Shaping a Minibinder to a Pentapeptide Repeat Protein

The binder covers a face of a pentapeptide repeat-containing protein from Paenibacillus, where short strands and loops display aromatic rings among charged and polar side chains. All structures and binding effects here are computed, and none is an experimental finding.

Target sequence: MAFKAMNQNLALKFELHKKWVETSGQEGEKLRLQEVDFQHYELTGLCLEQSYMTSCNFDNLSLNNMDFHASVLISSTYNDAELVDVDFYKSDLWYAEFSNATLNGVRFARGDFWETDFKRATIIDCNFSASSFSLTDFSSASLINVDISESRFEGVS

Starting binder, 78 residues: MKKVDIEEIFLKHFFRKDPKKVSFRSLARDIKKELINEYGVKRPSVKIFDEIYDLYLEYRKKYGNDNPFDVYFDDDDD

This is the structural model for those sequences.
Amino acid sequence: MAFKAMNQNLALKFELHKKWVETSGQEGEKLRLQEVDFQHYELTGLCLEQSYMTSCNFDNLSLNNMDFHASVLISSTYNDAELVDVDFYKSDLWYAEFSNATLNGVRFARGDFWETDFKRATIIDCNFSASSFSLTDFSSASLINVDISESRFEGVS
Amino acid sequence: MKKVDIEEIFLKHFFRKDPKKVSFRSLARDIKKELINEYGVKRPSVKIFDEIYDLYLEYRKKYGNDNPFDVYFDDDDD
């Protein structure tokens, strides 16, 4: 049971979302969450793609092989998190925070990083191609083998 | 300073775009620009975009914009 660590209401929302994705919107209900703290939940096996999750807290988590593609993730946070092989393709990450995070093999392509915080992040083997960066903060970040081809930049530190 | 009416701004942008195809991403981006440039809102809150999303869900349902795949892939301008 993928949702045993969650309350029944939240688990039902994820179940309906998975159905919504699998049926291309014909059944179920698209995930919409605001201000949910995920720090104590097991996320393995959850369908997270094409979601609307604003101001949600993923801090301090270890996320492996998770798919967030085509999601609205405005103001959601991943501070001090460890992300490996995570997919944010075509996601809106406005105001999102990855401060002091470790990002390895993350796909950020076609993303929107308006005022996104990557301060002190360790960013390795990540794809940011074809993305938009406006007022994005990379202060003290370490970037190794990072693809930024075809991206636009405005006011990036 | 002009009073900000989020629904009025939303409706202007929603109907200026193709209601059957407009994505939330494209709509939110244009509304963000207007709030900053025309109304002097320096950093629009996430609460504003949550309100816009509620309006978007309501109006896309009214106009038959229910293809989540097309909604996201039609929104590829930066």
């Amino acid at each position: 049971m993928a949702f045993k660590a969650m309350n029944q209401n939240l688990a039902l929302k994820f179940e309906l979302h998975k159905k919504w994705v699998e049926t291309s919107g014909q059944e179920g209900e698209k995930l919409r969450l605001q201000e949910v703290d995920f720090q104590h939940y097991e996320l393995t096996g959850l369908c997270l793609e094409q979601s609307y999750m604003t101001s949600c807290n993923f801090d301090n988590l270890s996320l492996n092989n998770m798919d967030f593609h085509a999601s609205v993730l405005i103001s959601s946070t991943y501070n001090d998190a460890e992300l490996v092989d995570v997919d944010f393709y075509k996601s809106d990450l406005w105001y999102a925070e990855f401060s002091n995070a470790t990002l390895n093999g993350v796909r950020f392509a076609r993303g929107d990083f308006w005022e996104t915080d990557f301060k002190r992040a360790t960013i390795i083997d990540c794809n940011f191609s074809a993305s938009s960066f406006s007022l994005t903060d990379f202060s003290s970040a370490s970037l190794i083998n990072v693809d930024i081809s075809e991206s636009r930049f405005e006011g990036v530190s | 300073m002009k009073k900000v009416d989020i629904e009025e701004i939303f409706l202007k942008h929603f109907f200026r775009k193709d209601p059957k195809k407009v994505s939330f991403r494209s709509l939110a981006r244009d509304i963000k620009k207007e709030l900053i440039n025309e109304y002097g809102v320096k950093r629009p809150s996430v609460k504003i975009f949550d309100e816009i999303y509620d309006l978007y869900l309501e109006y896309r349902k009214k106009y038959g914009n229910d293809n989540p795949f097309d909604v996201y892939f039609d929104d590829d301008d930066d």

Each mutant is built on and compared with the template, the best design so far.

If phenylalanine 24 to lysine and aspartate 78 to valine are engineered into the binder, the target is predicted to find it a looser partner. In helix 2, Phe24 rests against target Tyr52 and Val72, but lysine keeps only Val72, suggesting that this site prefers a ring. Position 78 makes no lasting contact either way.

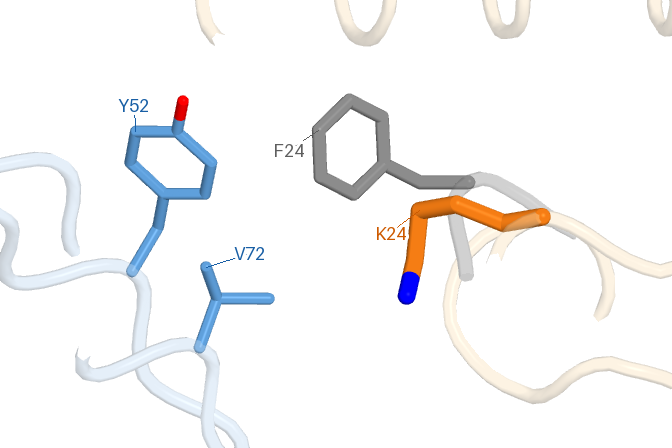
Phenylalanine 24 to lysine beside target Tyr52 and Val72, with the old side chain gray, the new one orange and target residues blue. Here and below, any dashes link polar atoms that lie close in one sampled model; the text follows the consensus of the predictions, so the two can differ.

Where lysine 32 to tyrosine and phenylalanine 49 to valine are made, predicted affinity slips. Binder Tyr32 adds target Tyr95 to its neighbors Trp94 and Trp114. In helix 3, however, the smaller Val49 no longer reaches target Trp94, a plausible cost.

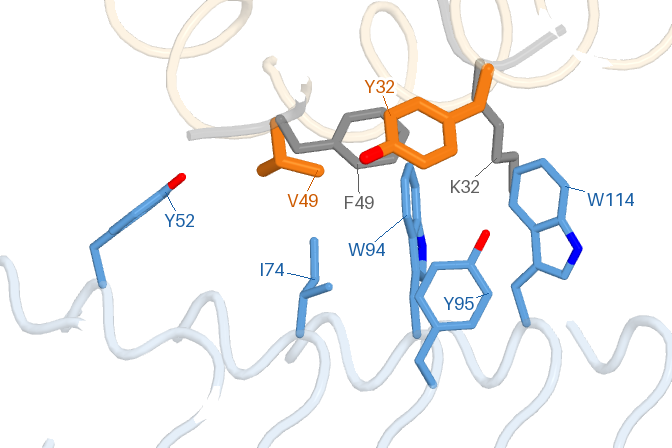
Phenylalanine 49 to valine and lysine 32 to tyrosine near target Tyr52, Ile74, Trp94, Tyr95 and Trp114.

The mutant with arginine 29 to histidine and aspartate 78 to proline is expected to bind on par with the template. Binder His29 gives up a salt bridge to target Asp112, while the terminal proline settles against target Arg110, Asp112, Ser131 and Ser132. Loss and gain may cancel, and neither mutation is kept.

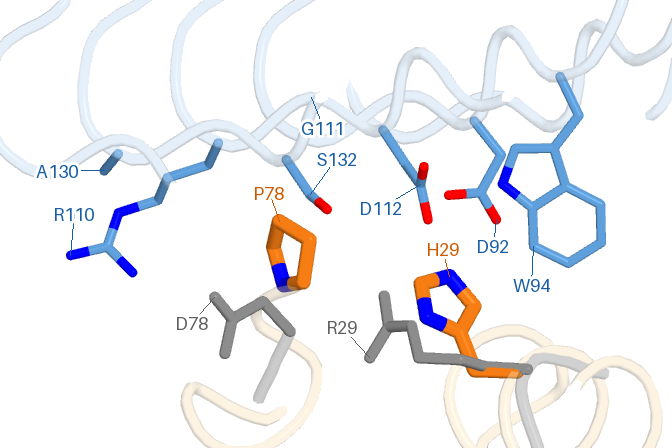
Aspartate 78 to proline and arginine 29 to histidine near target Trp94, Arg110, Asp112 and Ser132.

For lysine 32 to arginine with valine 46 to threonine, the computed verdict is stabilizing, and this mutant becomes the template. Binder Arg32 stays against target Trp94 and Trp114 and adds a salt bridge to Asp112. Threonine, shaped like valine, preserves the fit against target Thr54, Ile74 and Ser75 while hydrogen bonding to Ser75. Either mutation could be responsible.

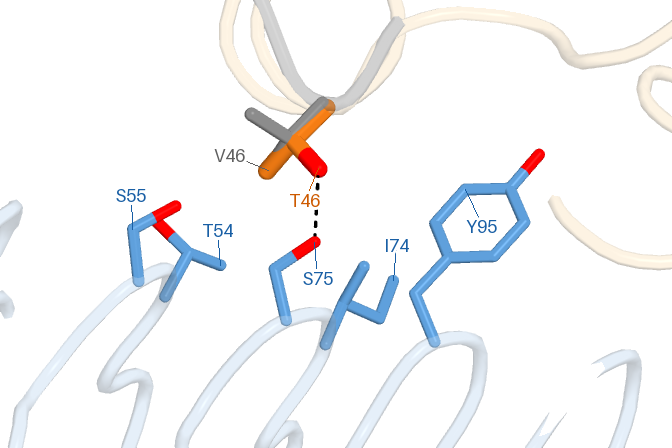
Valine 46 to threonine among target Thr54, Ile74 and Ser75.

If phenylalanine 49 to tyrosine and proline 68 to histidine are introduced, predicted binding hardly changes, and the template stays. Binder Tyr49 hydrogen bonds to target Tyr95 but loses a backbone bond to Tyr52. In the binder's tail, His68 only grazes target Trp20, which proline contacted along with Gly25.

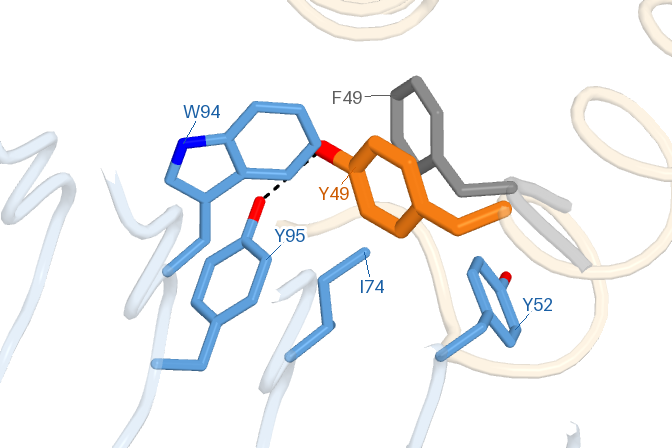
Phenylalanine 49 to tyrosine near target Tyr52, Ile74, Trp94 and Tyr95.

Where phenylalanine 10 to valine and phenylalanine 24 to tyrosine are made, modelled affinity climbs, and both are carried forward. Position 10 lies outside the interface, and binder Tyr24 touches target Tyr52 and Val72 as before. Binder Phe49 gains target Ile74 and Trp114, but the mutated residues' own contacts do not explain the improvement.

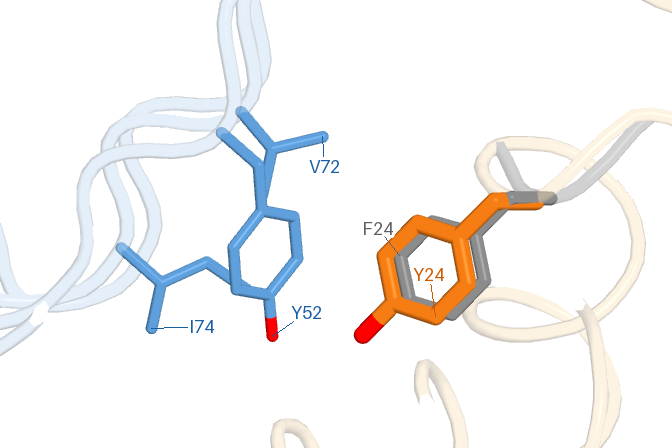
Phenylalanine 24 to tyrosine beside target Tyr52, Val72 and Ile74.

The mutant with proline 68 to isoleucine and phenylalanine 69 to tyrosine is predicted to bind more strongly, and becomes the template. Binder Ile68 leans on target Lys30, while Tyr69 adds target Trp20 and Val21 to its contacts with Ser24 and Gln50. Together they appear to seat the tail more fully.

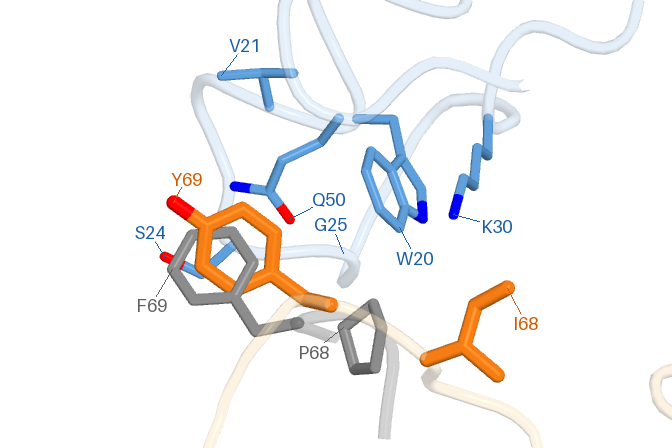
Phenylalanine 69 to tyrosine and proline 68 to isoleucine near target Trp20, Val21, Ser24, Lys30 and Gln50.

Arginine 16 to lysine, phenylalanine 73 to leucine and aspartate 78 to asparagine are together predicted to stabilize binding, and all enter the template. Binder Phe73 has no lasting contact by this stage, whereas leucine nestles against target His69, Ala70, Tyr89 and Lys90, with a backbone hydrogen bond to Lys90. It is the likeliest contributor, since binder Lys16 is off the interface and Asn78 merely brushes target Arg152.

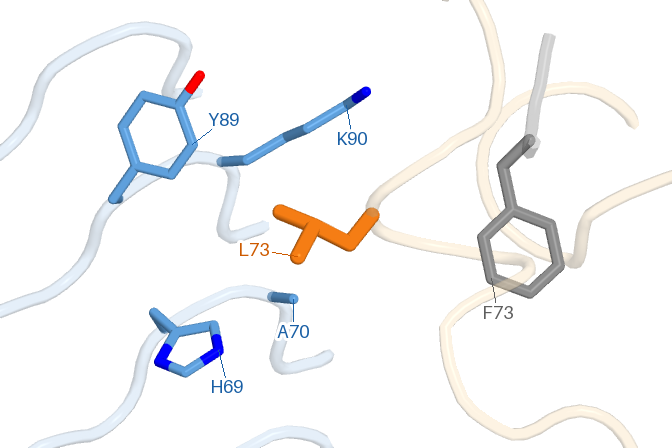
Phenylalanine 73 to leucine near target His69, Ala70, Tyr89 and Lys90, with the old binder laid onto the new pose.

If alanine 28 to methionine and arginine 43 to asparagine are introduced, the model makes the binder a far looser partner. The short, neutral Asn43 loses arginine's salt bridge to target Glu115 and scarcely reaches Tyr95. Binder Met28 still meets target Trp94, though its bulk may displace its neighbors.

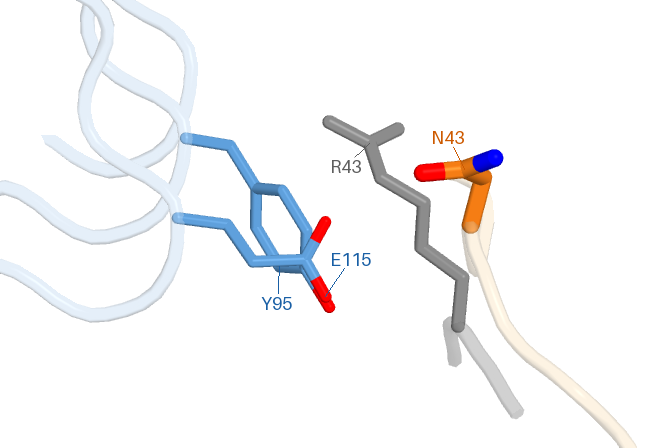
Arginine 43 to asparagine beside target Tyr95 and Glu115.

Where tyrosine 24 to arginine and aspartate 74 to histidine are made, predicted affinity falls steeply. Binder Arg24 forms a salt bridge to target Asp92 but, like lysine earlier, abandons Tyr52. Charge seems a poor substitute for the ring. Binder His74 loses only a glancing contact with target Lys90.

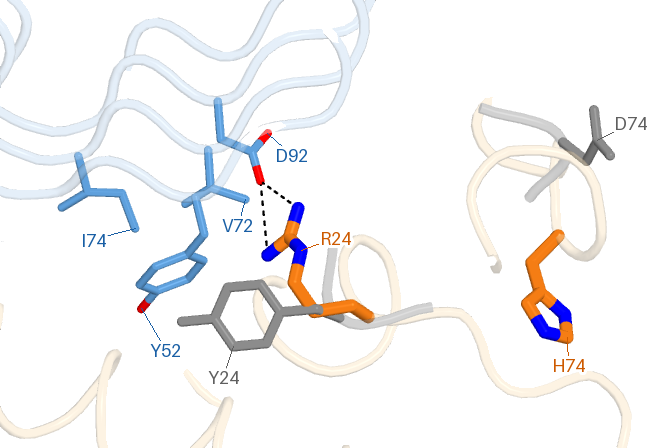
Tyrosine 24 to arginine and aspartate 74 to histidine, with target Tyr52, Val72, Ile74 and Asp92.

The mutant with isoleucine 68 to proline and leucine 73 to phenylalanine is predicted to bind more weakly. Both restore starting residues: binder Pro68 leaves target Lys30, and Phe73 loses leucine's hold around target Tyr89 and Lys90. This supports the aliphatic pair without separating their contributions.

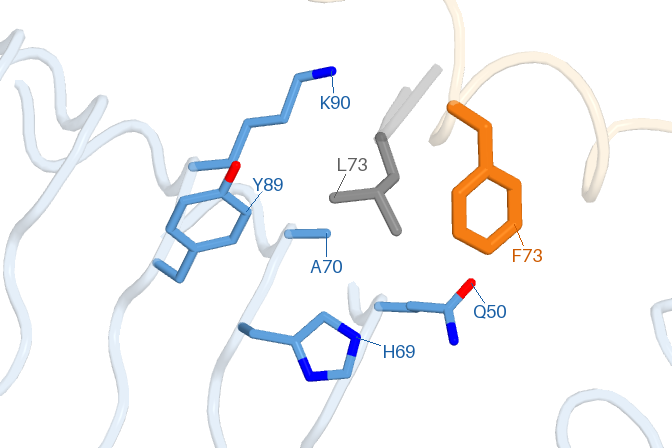
Leucine 73 to phenylalanine near target His69, Ala70, Tyr89 and Lys90.

For lysine 47 to glutamine with tyrosine 69 to aspartate, the computed verdict is destabilizing. Neutral Gln47 cannot keep the binder's salt bridge to target Glu35. Binder Asp69, small and charged, only skims the patch around target Trp20 that the ring covered.

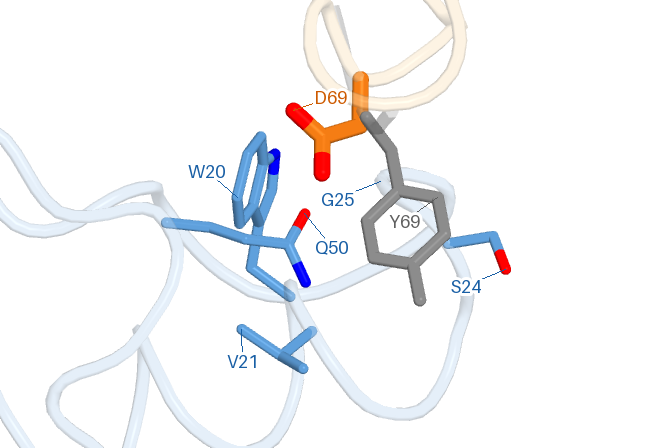
Tyrosine 69 to aspartate near target Trp20, Val21, Ser24, Gly25 and Gln50.

If arginine 25 to asparagine, aspartate 50 to threonine and aspartate 70 to asparagine are introduced, predicted binding is far looser. Binder Asn25 forfeits a salt bridge to target Asp92 and a hydrogen bond to the Arg110 backbone. Binder Thr50 drops the hydrogen bond to target Thr54, and Asn70 holds target Gln50 only through its backbone. These polar losses probably accumulate.

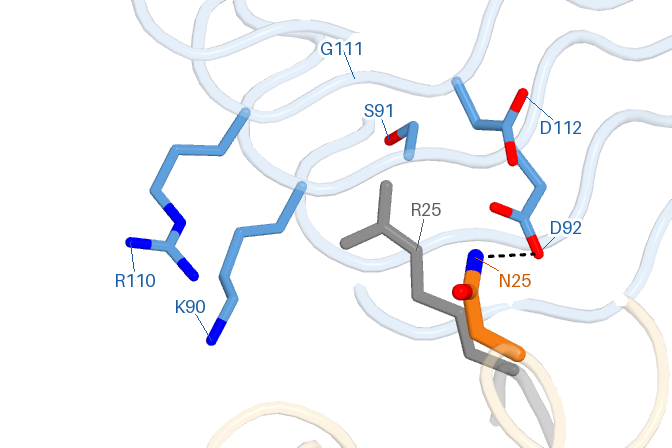
Arginine 25 to asparagine near target Lys90, Asp92 and Arg110.

Where arginine 25 to glutamine and aspartate 54 to tyrosine are made, modelled affinity drops sharply. Binder Gln25 hydrogen bonds to the backbone of target Lys90 but cannot pair charges with Asp92. Binder Tyr54 likewise surrenders a salt bridge to target Arg32. Complementary charge appears important, although neither position is tested alone.

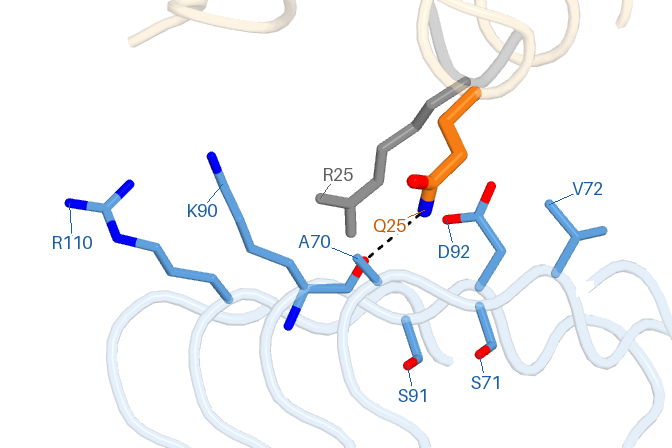
Arginine 25 to glutamine near target Val72, Lys90, Asp92 and Arg110.

The mutant with arginine 32 to glutamate, tyrosine 69 to glutamine and tyrosine 72 to asparagine is expected to bind much more weakly. Binder Glu32 hydrogen bonds to target Tyr95 and Trp114, but its reversed charge ends the bridge to Asp112. In the tail, Gln69 retains only target Ser24, and Asn72 loses contact with target Ala70, Val72 and Asp92.

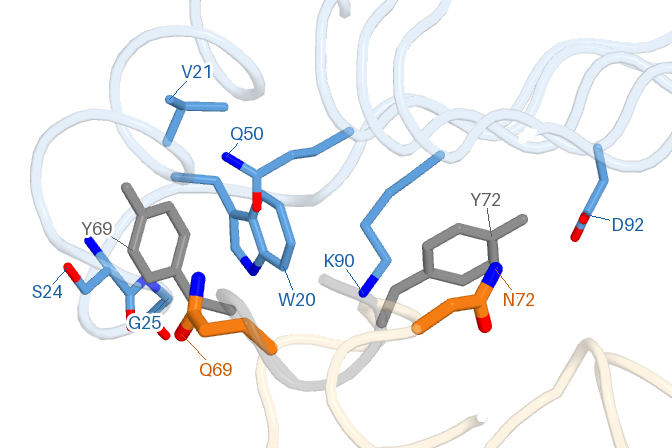
Tyrosine 69 to glutamine and tyrosine 72 to asparagine near target Trp20, Ser24, Gln50, Lys90 and Asp92.

Arginine 32 to tyrosine with tyrosine 72 to isoleucine is predicted to destabilize binding. Binder Tyr32 keeps target Trp94 and Trp114 but trades the Asp112 salt bridge for a hydrogen bond to Glu115. Binder Ile72 shifts toward target Lys30 and Gln50 and, lacking a hydroxyl, loses the hydrogen bonds to Asp92.

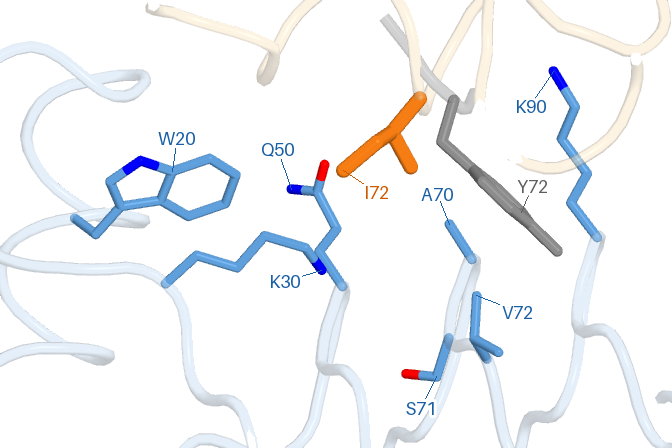
Tyrosine 72 to isoleucine near target Lys30, Gln50, Ala70 and Val72.

The best design is the template completed by the Lys16, Leu73 and Asn78 mutant, and it also carries Val10, Tyr24, Arg32, Thr46, Ile68 and Tyr69. Its predicted binding is far better than that of the start, with a confidently modelled interface.

Final binder: MKKVDIEEIVLKHFFKKDPKKVSYRSLARDIRKELINEYGVKRPSTKIFDEIYDLYLEYRKKYGNDNIYDVYLDDDDN

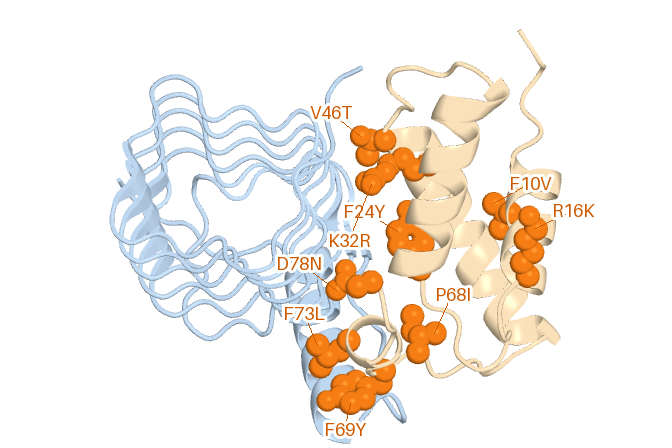
The final complex, with the target pale blue, the binder pale orange and side chains that differ from the start as orange spheres.

The predictions favor binder arginines at 25, 32 and 43, facing target Asp92, Asp112 and Glu115, and aspartates at 50 and 54, facing target Gln34, Tyr52, Thr54 and Arg32. They favor rings at binder positions 24 and 49, over the patch formed by target Tyr52, Val72, Ile74 and Trp94, and a small hydroxyl side chain at 46 beside target Ser75. In the binder's tail, they favor tyrosines at 69 and 72, reaching target Trp20 and Asp92, with aliphatic residues at 68 and 73. Because the mutations come in groups, each preference is an inference. The changes to avoid are a positive charge at 24, replacement of the interface rings with smaller side chains, and loss of the salt bridges at 25, 32, 43 and 54, which new hydrogen bonds do not appear to repay.